Q: What chemical problem does this site on the Mobilization protein pose?

A: It is largely helical, with hydrophobic side chains interspersed among acidic and basic ones. The binder, an antibody Fv, has to cover the greasy parts while accommodating the charges. All structures here, and every verdict on whether a change raises, lowers or preserves binding, come from computation rather than measurement.

Q: These are the sequences, each chain numbered sequentially rather than by an antibody scheme.

Target: MKTLQQQIASAEAKLARLRTKKKASDTRVKIVVGAVVAKAALESPQAAAKLAALLRERVTRDLDVKELQPLLSDLDQKAAQDE

Starting Fv: VH: QVQLVQSGAEVKKPGSSVKVSCKASGGTFNKRAISWVRQAPGQGLEWMGGITPIIDTTNYAQKFQGRVTITADESTSTAYMELSSLRSEDTAVYYCARETLSGSFSKSFDVWGQGTMVTVSS VL: QSVLTQPPSVSGAPGQRVTISCTGGNSNIDDVYEVHWYQQLPGAAPKLLIYGNDKRPSGVPDRFSGSQSGTSASLAITGLQADDEADYYCQSKKNKRSPLFFGGGTQLTVL

A model of the two together, with the target as the first chain:
Amino acid sequence: MKTLQQQIASAEAKLARLRTKKKASDTRVKIVVGAVVAKAALESPQAAAKLAALLRERVTRDLDVKELQPLLSDLDQKAAQDE
Amino acid sequence: QVQLVQSGAEVKKPGSSVKVSCKASGGTFNKRAISWVRQAPGQGLEWMGGITPIIDTTNYAQKFQGRVTITADESTSTAYMELSSLRSEDTAVYYCARETLSGSFSKSFDVWGQGTMVTVSS
Amino acid sequence: QSVLTQPPSVSGAPGQRVTISCTGGNSNIDDVYEVHWYQQLPGAAPKLLIYGNDKRPSGVPDRFSGSQSGTSASLAITGLQADDEADYYCQSKKNKRSPLFFGGGTQLTVL
Repeated sequence: MKTLQQQIASAEAKLARLRTKKKASDTRVKIVVGAVVAKAALESPQAAAKLAALLRERVTRDLDVKELQPLLSDLDQKAAQDE
Repeated sequence: QVQLVQSGAEVKKPGSSVKVSCKASGGTFNKRAISWVRQAPGQGLEWMGGITPIIDTTNYAQKFQGRVTITADESTSTAYMELSSLRSEDTAVYYCARETLSGSFSKSFDVWGQGTMVTVSS
Repeated sequence: QSVLTQPPSVSGAPGQRVTISCTGGNSNIDDVYEVHWYQQLPGAAPKLLIYGNDKRPSGVPDRFSGSQSGTSASLAITGLQADDEADYYCQSKKNKRSPLFFGGGTQLTVL
């Protein structure tokens, strides 16, 4: 027979597993969106310019700046193609 | 070649406002940020702020926040800088400058206007 | 005072090499925040001379070069000519959130 304390612990464990599953799903959505947007932006000078400008404006962490430099370079090269 | 042509010199009284224009020719206007940089007589360069028309975003240096307004009109390829509540310390040459597409998060400026002298005197 | 420190003046003879330093930029050796250099001839607007630490725009001769190491950047000018007399400014950022900074400027005299 489970005590009330044991029942609470079981419910808390189940909730923790559901929260982990939700977080993983949210992360997969962001990865797909990022891949689609980055690919589309590299196919159009106007889209490349807009994504580059958004990255320059909205990226806040210095480590992310470092990681994104190659993409930013590719976006700027694409943006310049219709000039 | 791309050129930035600024409006002419102005003489202003303290407490008034000035609006300087910067017309781009020979290139695509909306994809590049336009910044304003000033230089007091005998002094160095000071970044005031800029506009990025393609994302409809402005940024201002804290020193000028509340006194400067930067706008752009894409139909005429013209950027504007308006500085209010002028003081004698605002006497300077005001430059507009266009962002380089260099792949850097640290903006550089590859085309500069000729400069607009603004003199604030009583 | 400027966040980016440059010597107030440097000088050299025609044909010589000079360097201009710029200190107080990003300390990261990986150049996360790159240094840019401008030449300002007397009475003229600034002109982009070097961007991205070491890249020359079209029309800038290769006797102008840039480098960055640690917290310092350097502009080198070889084969000095009289018309190199100008003010030189570096430009960078400290971090993503900081504003753009210009150095205080360096007056180059060709003796």

The starting design is the first incumbent, the best so far, which each variant modifies and is judged against. Heavy-chain Gly103 hydrogen-bonds through its backbone to target Asp76, and Phe105 nestles among target Leu55, Arg56, Val65, Leu68, Gln69 and Leu72. Up, down or flat: predicted binding after changing both glycine 103 and phenylalanine 105 to leucine?

A: Far down. No reliable bound arrangement emerges. Leucine may crowd position 103 or underfill the ring's pocket; the effects cannot be separated.

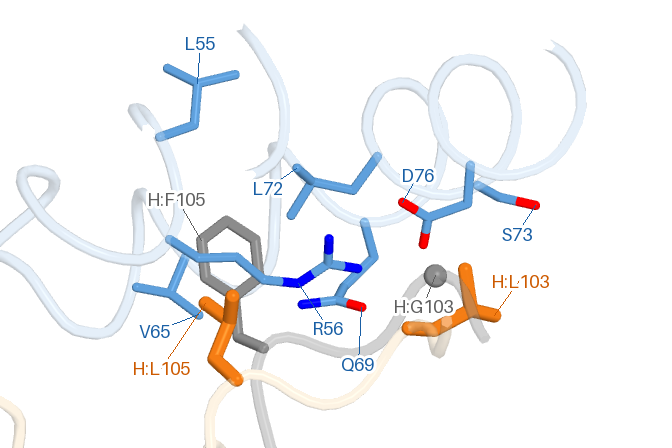
Heavy-chain glycine 103 and phenylalanine 105 to leucine near target Leu55, Leu72 and Asp76, with old side chains gray, new ones orange and target residues blue. Dashes in these pictures mark polar contacts in a single prediction; the description keeps to bonds found in a majority of the models.

Q: Light-chain Tyr33 hydrogen-bonds to target Asp62 and touches Val65. With light-chain tyrosine 33 to phenylalanine and heavy-chain glycine 103 to aspartate, would you expect a stronger or weaker binder?

A: Much weaker, with no trustworthy placement. Aspartate could repel target Asp76, and phenylalanine lacks the hydroxyl, so either may contribute.

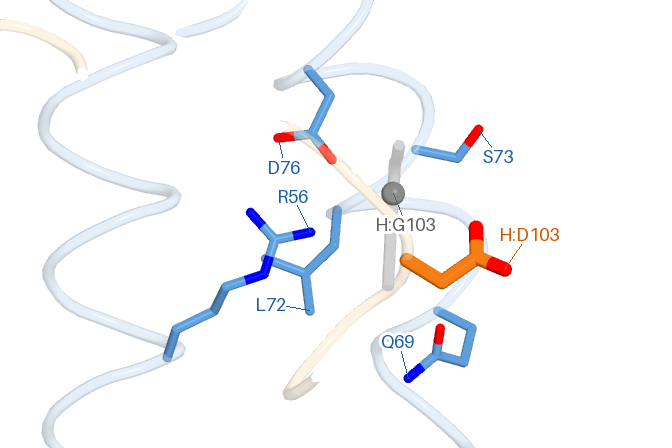
Heavy-chain glycine 103 to aspartate near target Gln69, Leu72 and Asp76.

Q: Heavy-chain Lys107, in CDR-H3, grazes target Arg56. Is predicted binding preserved, improved or reduced following lysine 107 to isoleucine?

A: Preserved. Isoleucine finds no lasting contact, and light-chain Tyr33 leaves target Val65. The lysine apparently contributes little here.

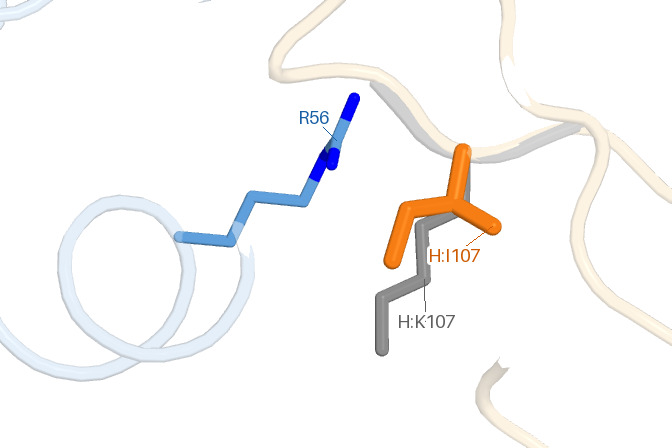
Heavy-chain lysine 107 to isoleucine beside target Arg56.

Q: Heavy-chain Leu101 rests on target Asp76, Ala79 and Ala80. Would leucine 101 to alanine, with heavy-chain glycine 103 to isoleucine, make the binder better?

A: Probably not; the prediction is worse. Ile103 keeps the backbone bond to Asp76, but Ala101 loses hold of the helix. Heavy-chain Glu99 and Ser104 release target Arg56, and Ser102 releases Asp76, suggesting that the changes together unsettle CDR-H3.

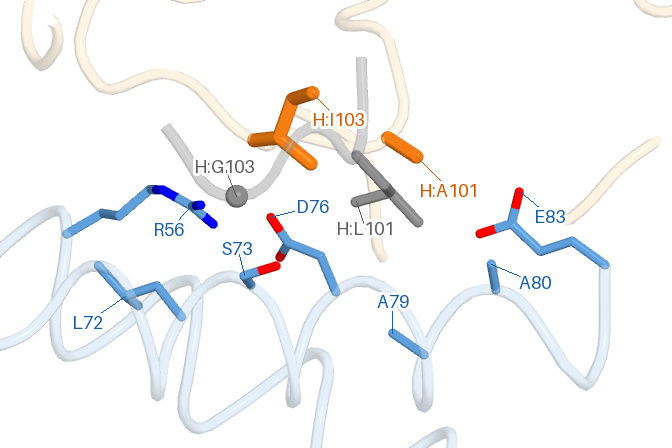
Heavy-chain leucine 101 to alanine and glycine 103 to isoleucine near target Asp76, Ala79 and Ala80.

Q: Heavy-chain Arg32, in CDR-H1, forms a salt bridge with target Glu83. Up, down or flat: predicted binding after arginine 32 to glutamate?

A: Down. Glutamate has no stable partner, and neighboring Lys31 loses its salt bridge to target Asp82 and its packing against Gln46 and Glu83. The target's acidic end seems to favor a positive charge here.

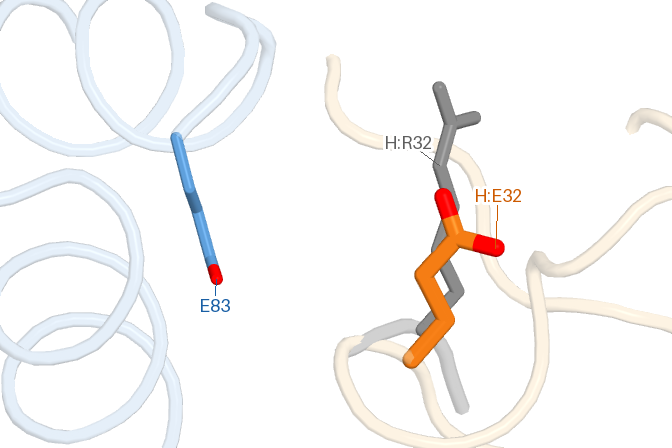
Heavy-chain arginine 32 to glutamate near target Glu83.

Q: Heavy-chain Thr52, in CDR-H2, just brushes target Ala53. Would you expect threonine 52 to tryptophan to give a stronger or weaker binder?

A: Neither; comparable to before. Tryptophan covers target Ala53, Arg56 and Glu57 and hydrogen-bonds to Glu57, while heavy-chain Asn59 loses its own bond to that residue. The exchange may cancel out, and Thr52 stays.

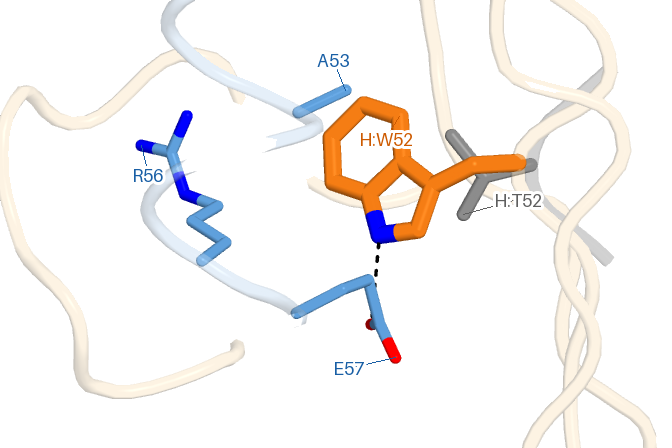
Heavy-chain threonine 52 to tryptophan beside target Ala53, Arg56 and Glu57.

Q: Heavy-chain Glu99 forms a salt bridge with target Arg56, and Leu101 lies against Asp76 and the two alanines. Is predicted binding preserved, improved or reduced following glutamate 99 to arginine and leucine 101 to aspartate?

A: Greatly reduced, leaving no dependable model of the complex. Each change plausibly brings like charges together: arginine with Arg56, aspartate with Asp76.

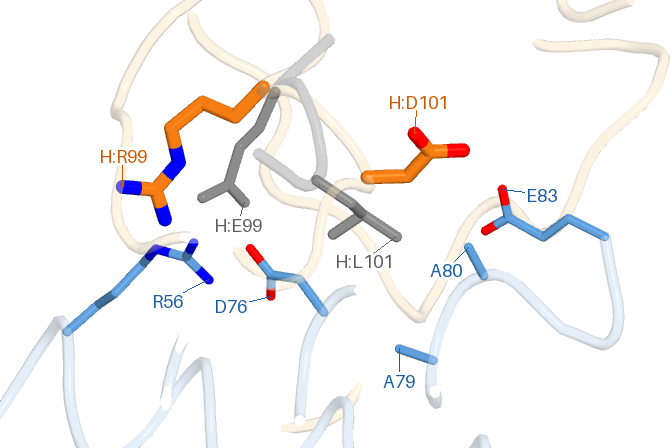
Heavy-chain glutamate 99 to arginine and leucine 101 to aspartate, laid onto the earlier pose near target Arg56 and Asp76.

Q: At that same patch, would heavy-chain leucine 101 to phenylalanine alone make the binder better?

A: Probably, yes; predicted binding improves, and this variant becomes the incumbent. The ring meets the same target residues, Asp76, Ala79 and Ala80. Small alanines leave a shallow surface that a broad ring probably covers more fully.

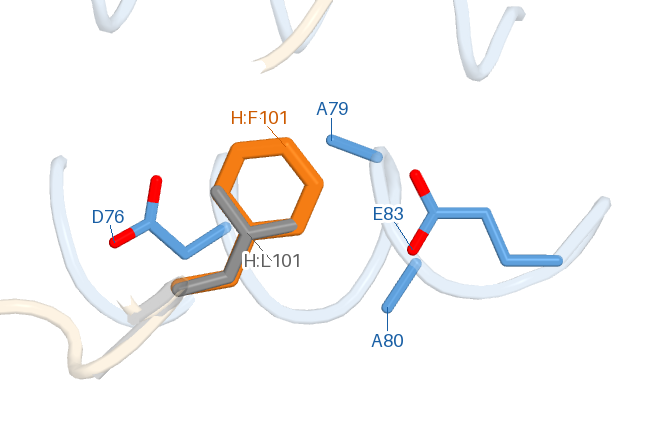
Heavy-chain leucine 101 to phenylalanine against target Asp76, Ala79 and Ala80.

Q: Heavy-chain Arg32 still pairs with target Glu83. Up, down or flat: predicted binding after arginine 32 to glycine?

A: Down. The salt bridge goes, and heavy-chain Lys31 again slips off target Gln46 and Glu83. Glycine adds no negative charge, so losing arginine appears costly in itself.

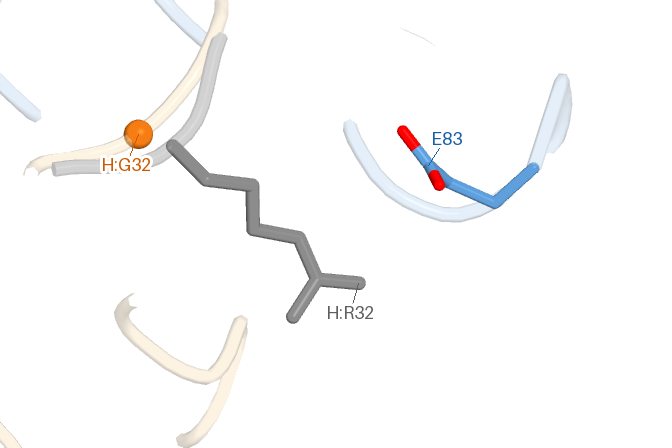
Heavy-chain arginine 32 to glycine near target Glu83.

Q: Heavy-chain Thr28 skims target Gln46 and Glu83, and Thr100 skims Asp76. With threonine 28 to asparagine and threonine 100 to phenylalanine, would you expect a stronger or weaker binder?

A: Stronger, and both changes enter the incumbent. Asn28 remains marginal, and Phe100 has no persistent target contact. Heavy-chain Lys107 settles against target Arg56, while light-chain Tyr33 and Lys96 lose contacts with Asp62. The contacts do not explain the gain, and neither change can take sole credit.

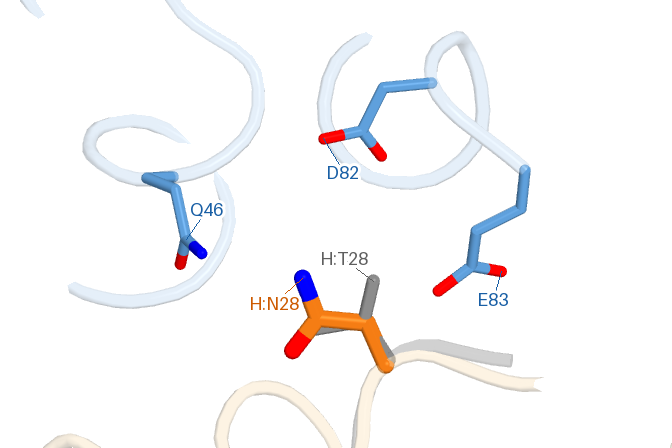
Heavy-chain threonine 28 to asparagine near target Gln46, Asp82 and Glu83.

Q: Light-chain Tyr33, in CDR-L1, now leans on target Val65. Is predicted binding preserved, improved or reduced following tyrosine 33 to asparagine?

A: Preserved. Asparagine loses the contact, but light-chain Asp31 gains a salt bridge to target Lys66 and Val32 reaches Asp62, perhaps compensating. The incumbent keeps tyrosine.

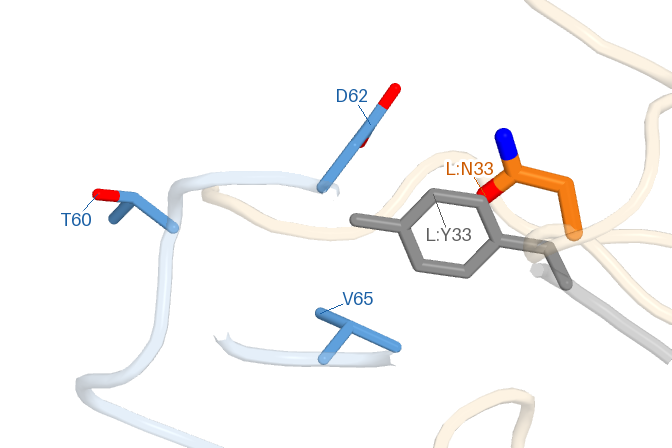
Light-chain tyrosine 33 to asparagine near target Thr60, Asp62 and Val65.

Q: Light-chain Asp30 sits near a like charge, target Asp62. Would aspartate 30 to tyrosine make the binder better?

A: Probably not; predicted binding looks unchanged. Tyrosine makes no sustained contact, and although light-chain Tyr33 and Lys96 regain some, the incumbent stands. The repulsion may be mild.

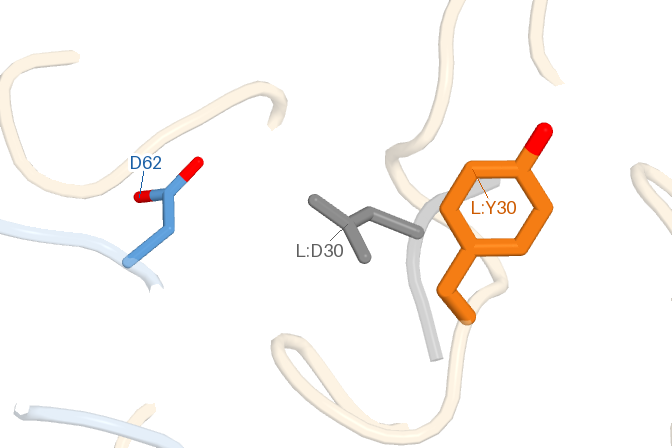
Light-chain aspartate 30 to tyrosine near target Asp62.

Q: Light-chain Lys94, in CDR-L3, has no regular contact with the target. Up, down or flat: predicted binding after lysine 94 to aspartate?

A: Up, giving a new incumbent. Aspartate also stays clear of the target, but light-chain Asp31 pairs with target Lys66, Val32 meets Asp62, and Asn95 hydrogen-bonds to the Thr60 backbone as Lys96 leaves Thr60. The effect is presumably indirect, perhaps a repositioning of this lysine-rich loop.

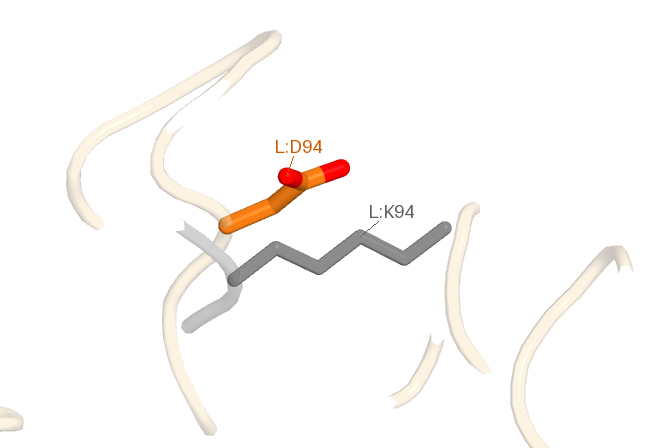
Light-chain lysine 94 to aspartate, with no target residue close enough to draw.

Q: Light-chain Asp30 remains near target Asp62. Would you expect aspartate 30 to glycine to give a stronger or weaker binder?

A: Neither; much as before. Glycine makes no firm contact and is not adopted. As with tyrosine, removing the charge brings no evident benefit, suggesting a tolerant position.

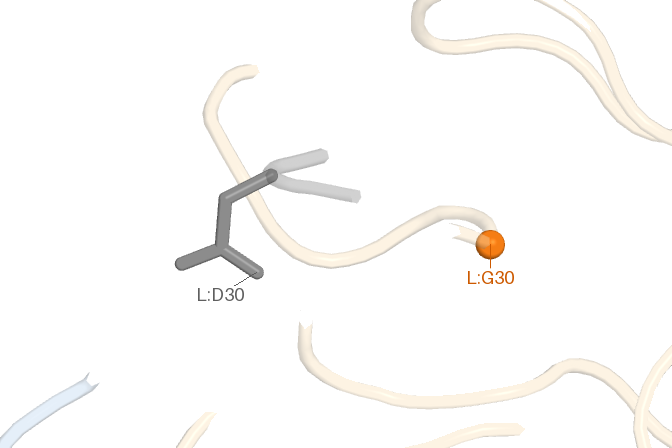
Light-chain aspartate 30 to glycine, with the old binder laid onto the new pose and no target residue close enough to draw.

Q: Heavy-chain Phe101 covers target Asp76, Ala79 and Ala80. Is predicted binding preserved, improved or reduced following phenylalanine 101 to serine?

A: Reduced. Serine reaches only Asp76. Losing both alanines supports the idea that this position needs hydrophobic bulk.

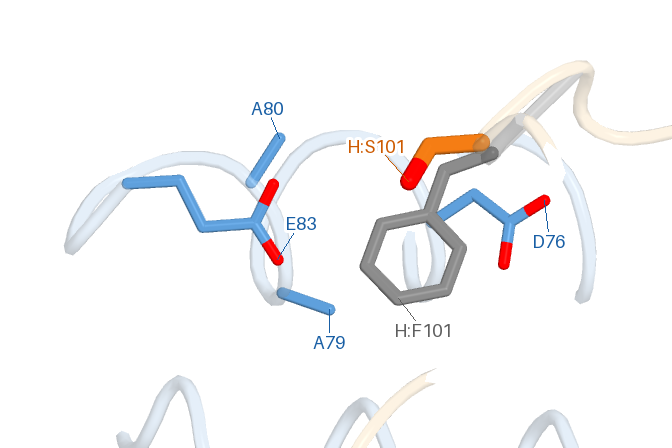
Heavy-chain phenylalanine 101 to serine near target Asp76, Ala79 and Ala80.

Q: Heavy-chain Arg32 bridges to target Glu83, and Thr57 touches target Glu57. Would arginine 32 to valine with threonine 57 to leucine make the binder better?

A: Probably not; the prediction is far worse. Leu57 still touches Glu57, but Val32 has no partner, heavy-chain Lys31 loses Gln46 and Glu83, and heavy-chain Glu99 comes near the like-charged Glu57. This fits the other Arg32 replacements, though leucine may share the blame.

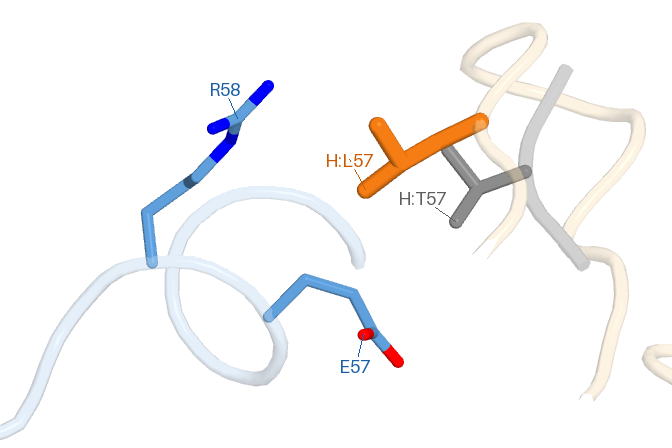
Heavy-chain threonine 57 to leucine near target Glu57 and Arg58.

Q: Which design is best overall?

A: The incumbent carrying heavy-chain threonine 28 to asparagine, threonine 100 to phenylalanine and leucine 101 to phenylalanine, plus light-chain lysine 94 to aspartate. It is predicted to bind far better than the start, with a confidently modelled interface.

Final Fv: VH: QVQLVQSGAEVKKPGSSVKVSCKASGGNFNKRAISWVRQAPGQGLEWMGGITPIIDTTNYAQKFQGRVTITADESTSTAYMELSSLRSEDTAVYYCAREFFSGSFSKSFDVWGQGTMVTVSS VL: QSVLTQPPSVSGAPGQRVTISCTGGNSNIDDVYEVHWYQQLPGAAPKLLIYGNDKRPSGVPDRFSGSQSGTSASLAITGLQADDEADYYCQSKDNKRSPLFFGGGTQLTVL

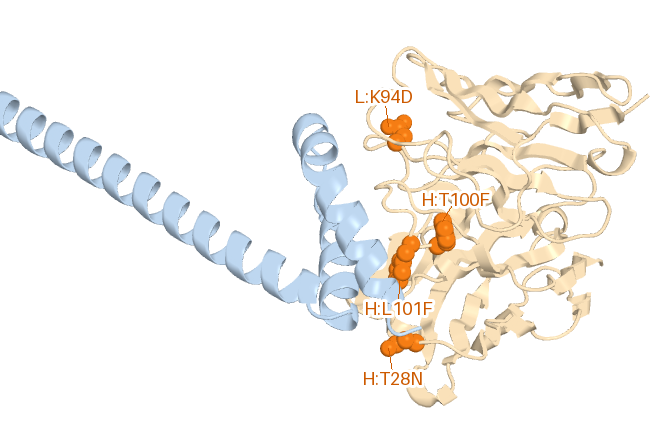
The whole final complex, with the target pale blue, the binder pale orange and side chains that differ from the start as orange spheres.

Q: What does this target want from a binder?

A: The predictions favor positive charge at heavy-chain Lys31 and Arg32, facing the target's acidic end, and a large hydrophobic side chain, best as phenylalanine among those tried, at heavy-chain 101 over Ala79 and Ala80. In the modelled interface, heavy-chain Phe105 fills the leucine-rich patch, Glu99 pairs with target Arg56, and Gly103 bonds to Asp76 through its backbone; these three were altered only in paired changes, so their individual importance is less certain. Heavy-chain Ile54 and Ile55 add nonpolar cover along the helix from Ala49 to Glu57.

The light chain appears more forgiving at positions 30 and 33, and the predictions prefer aspartate to lysine at its position 94. They argue against replacing heavy-chain Arg32, shrinking heavy-chain residue 101, or facing target Arg56 and Asp76 with like charges.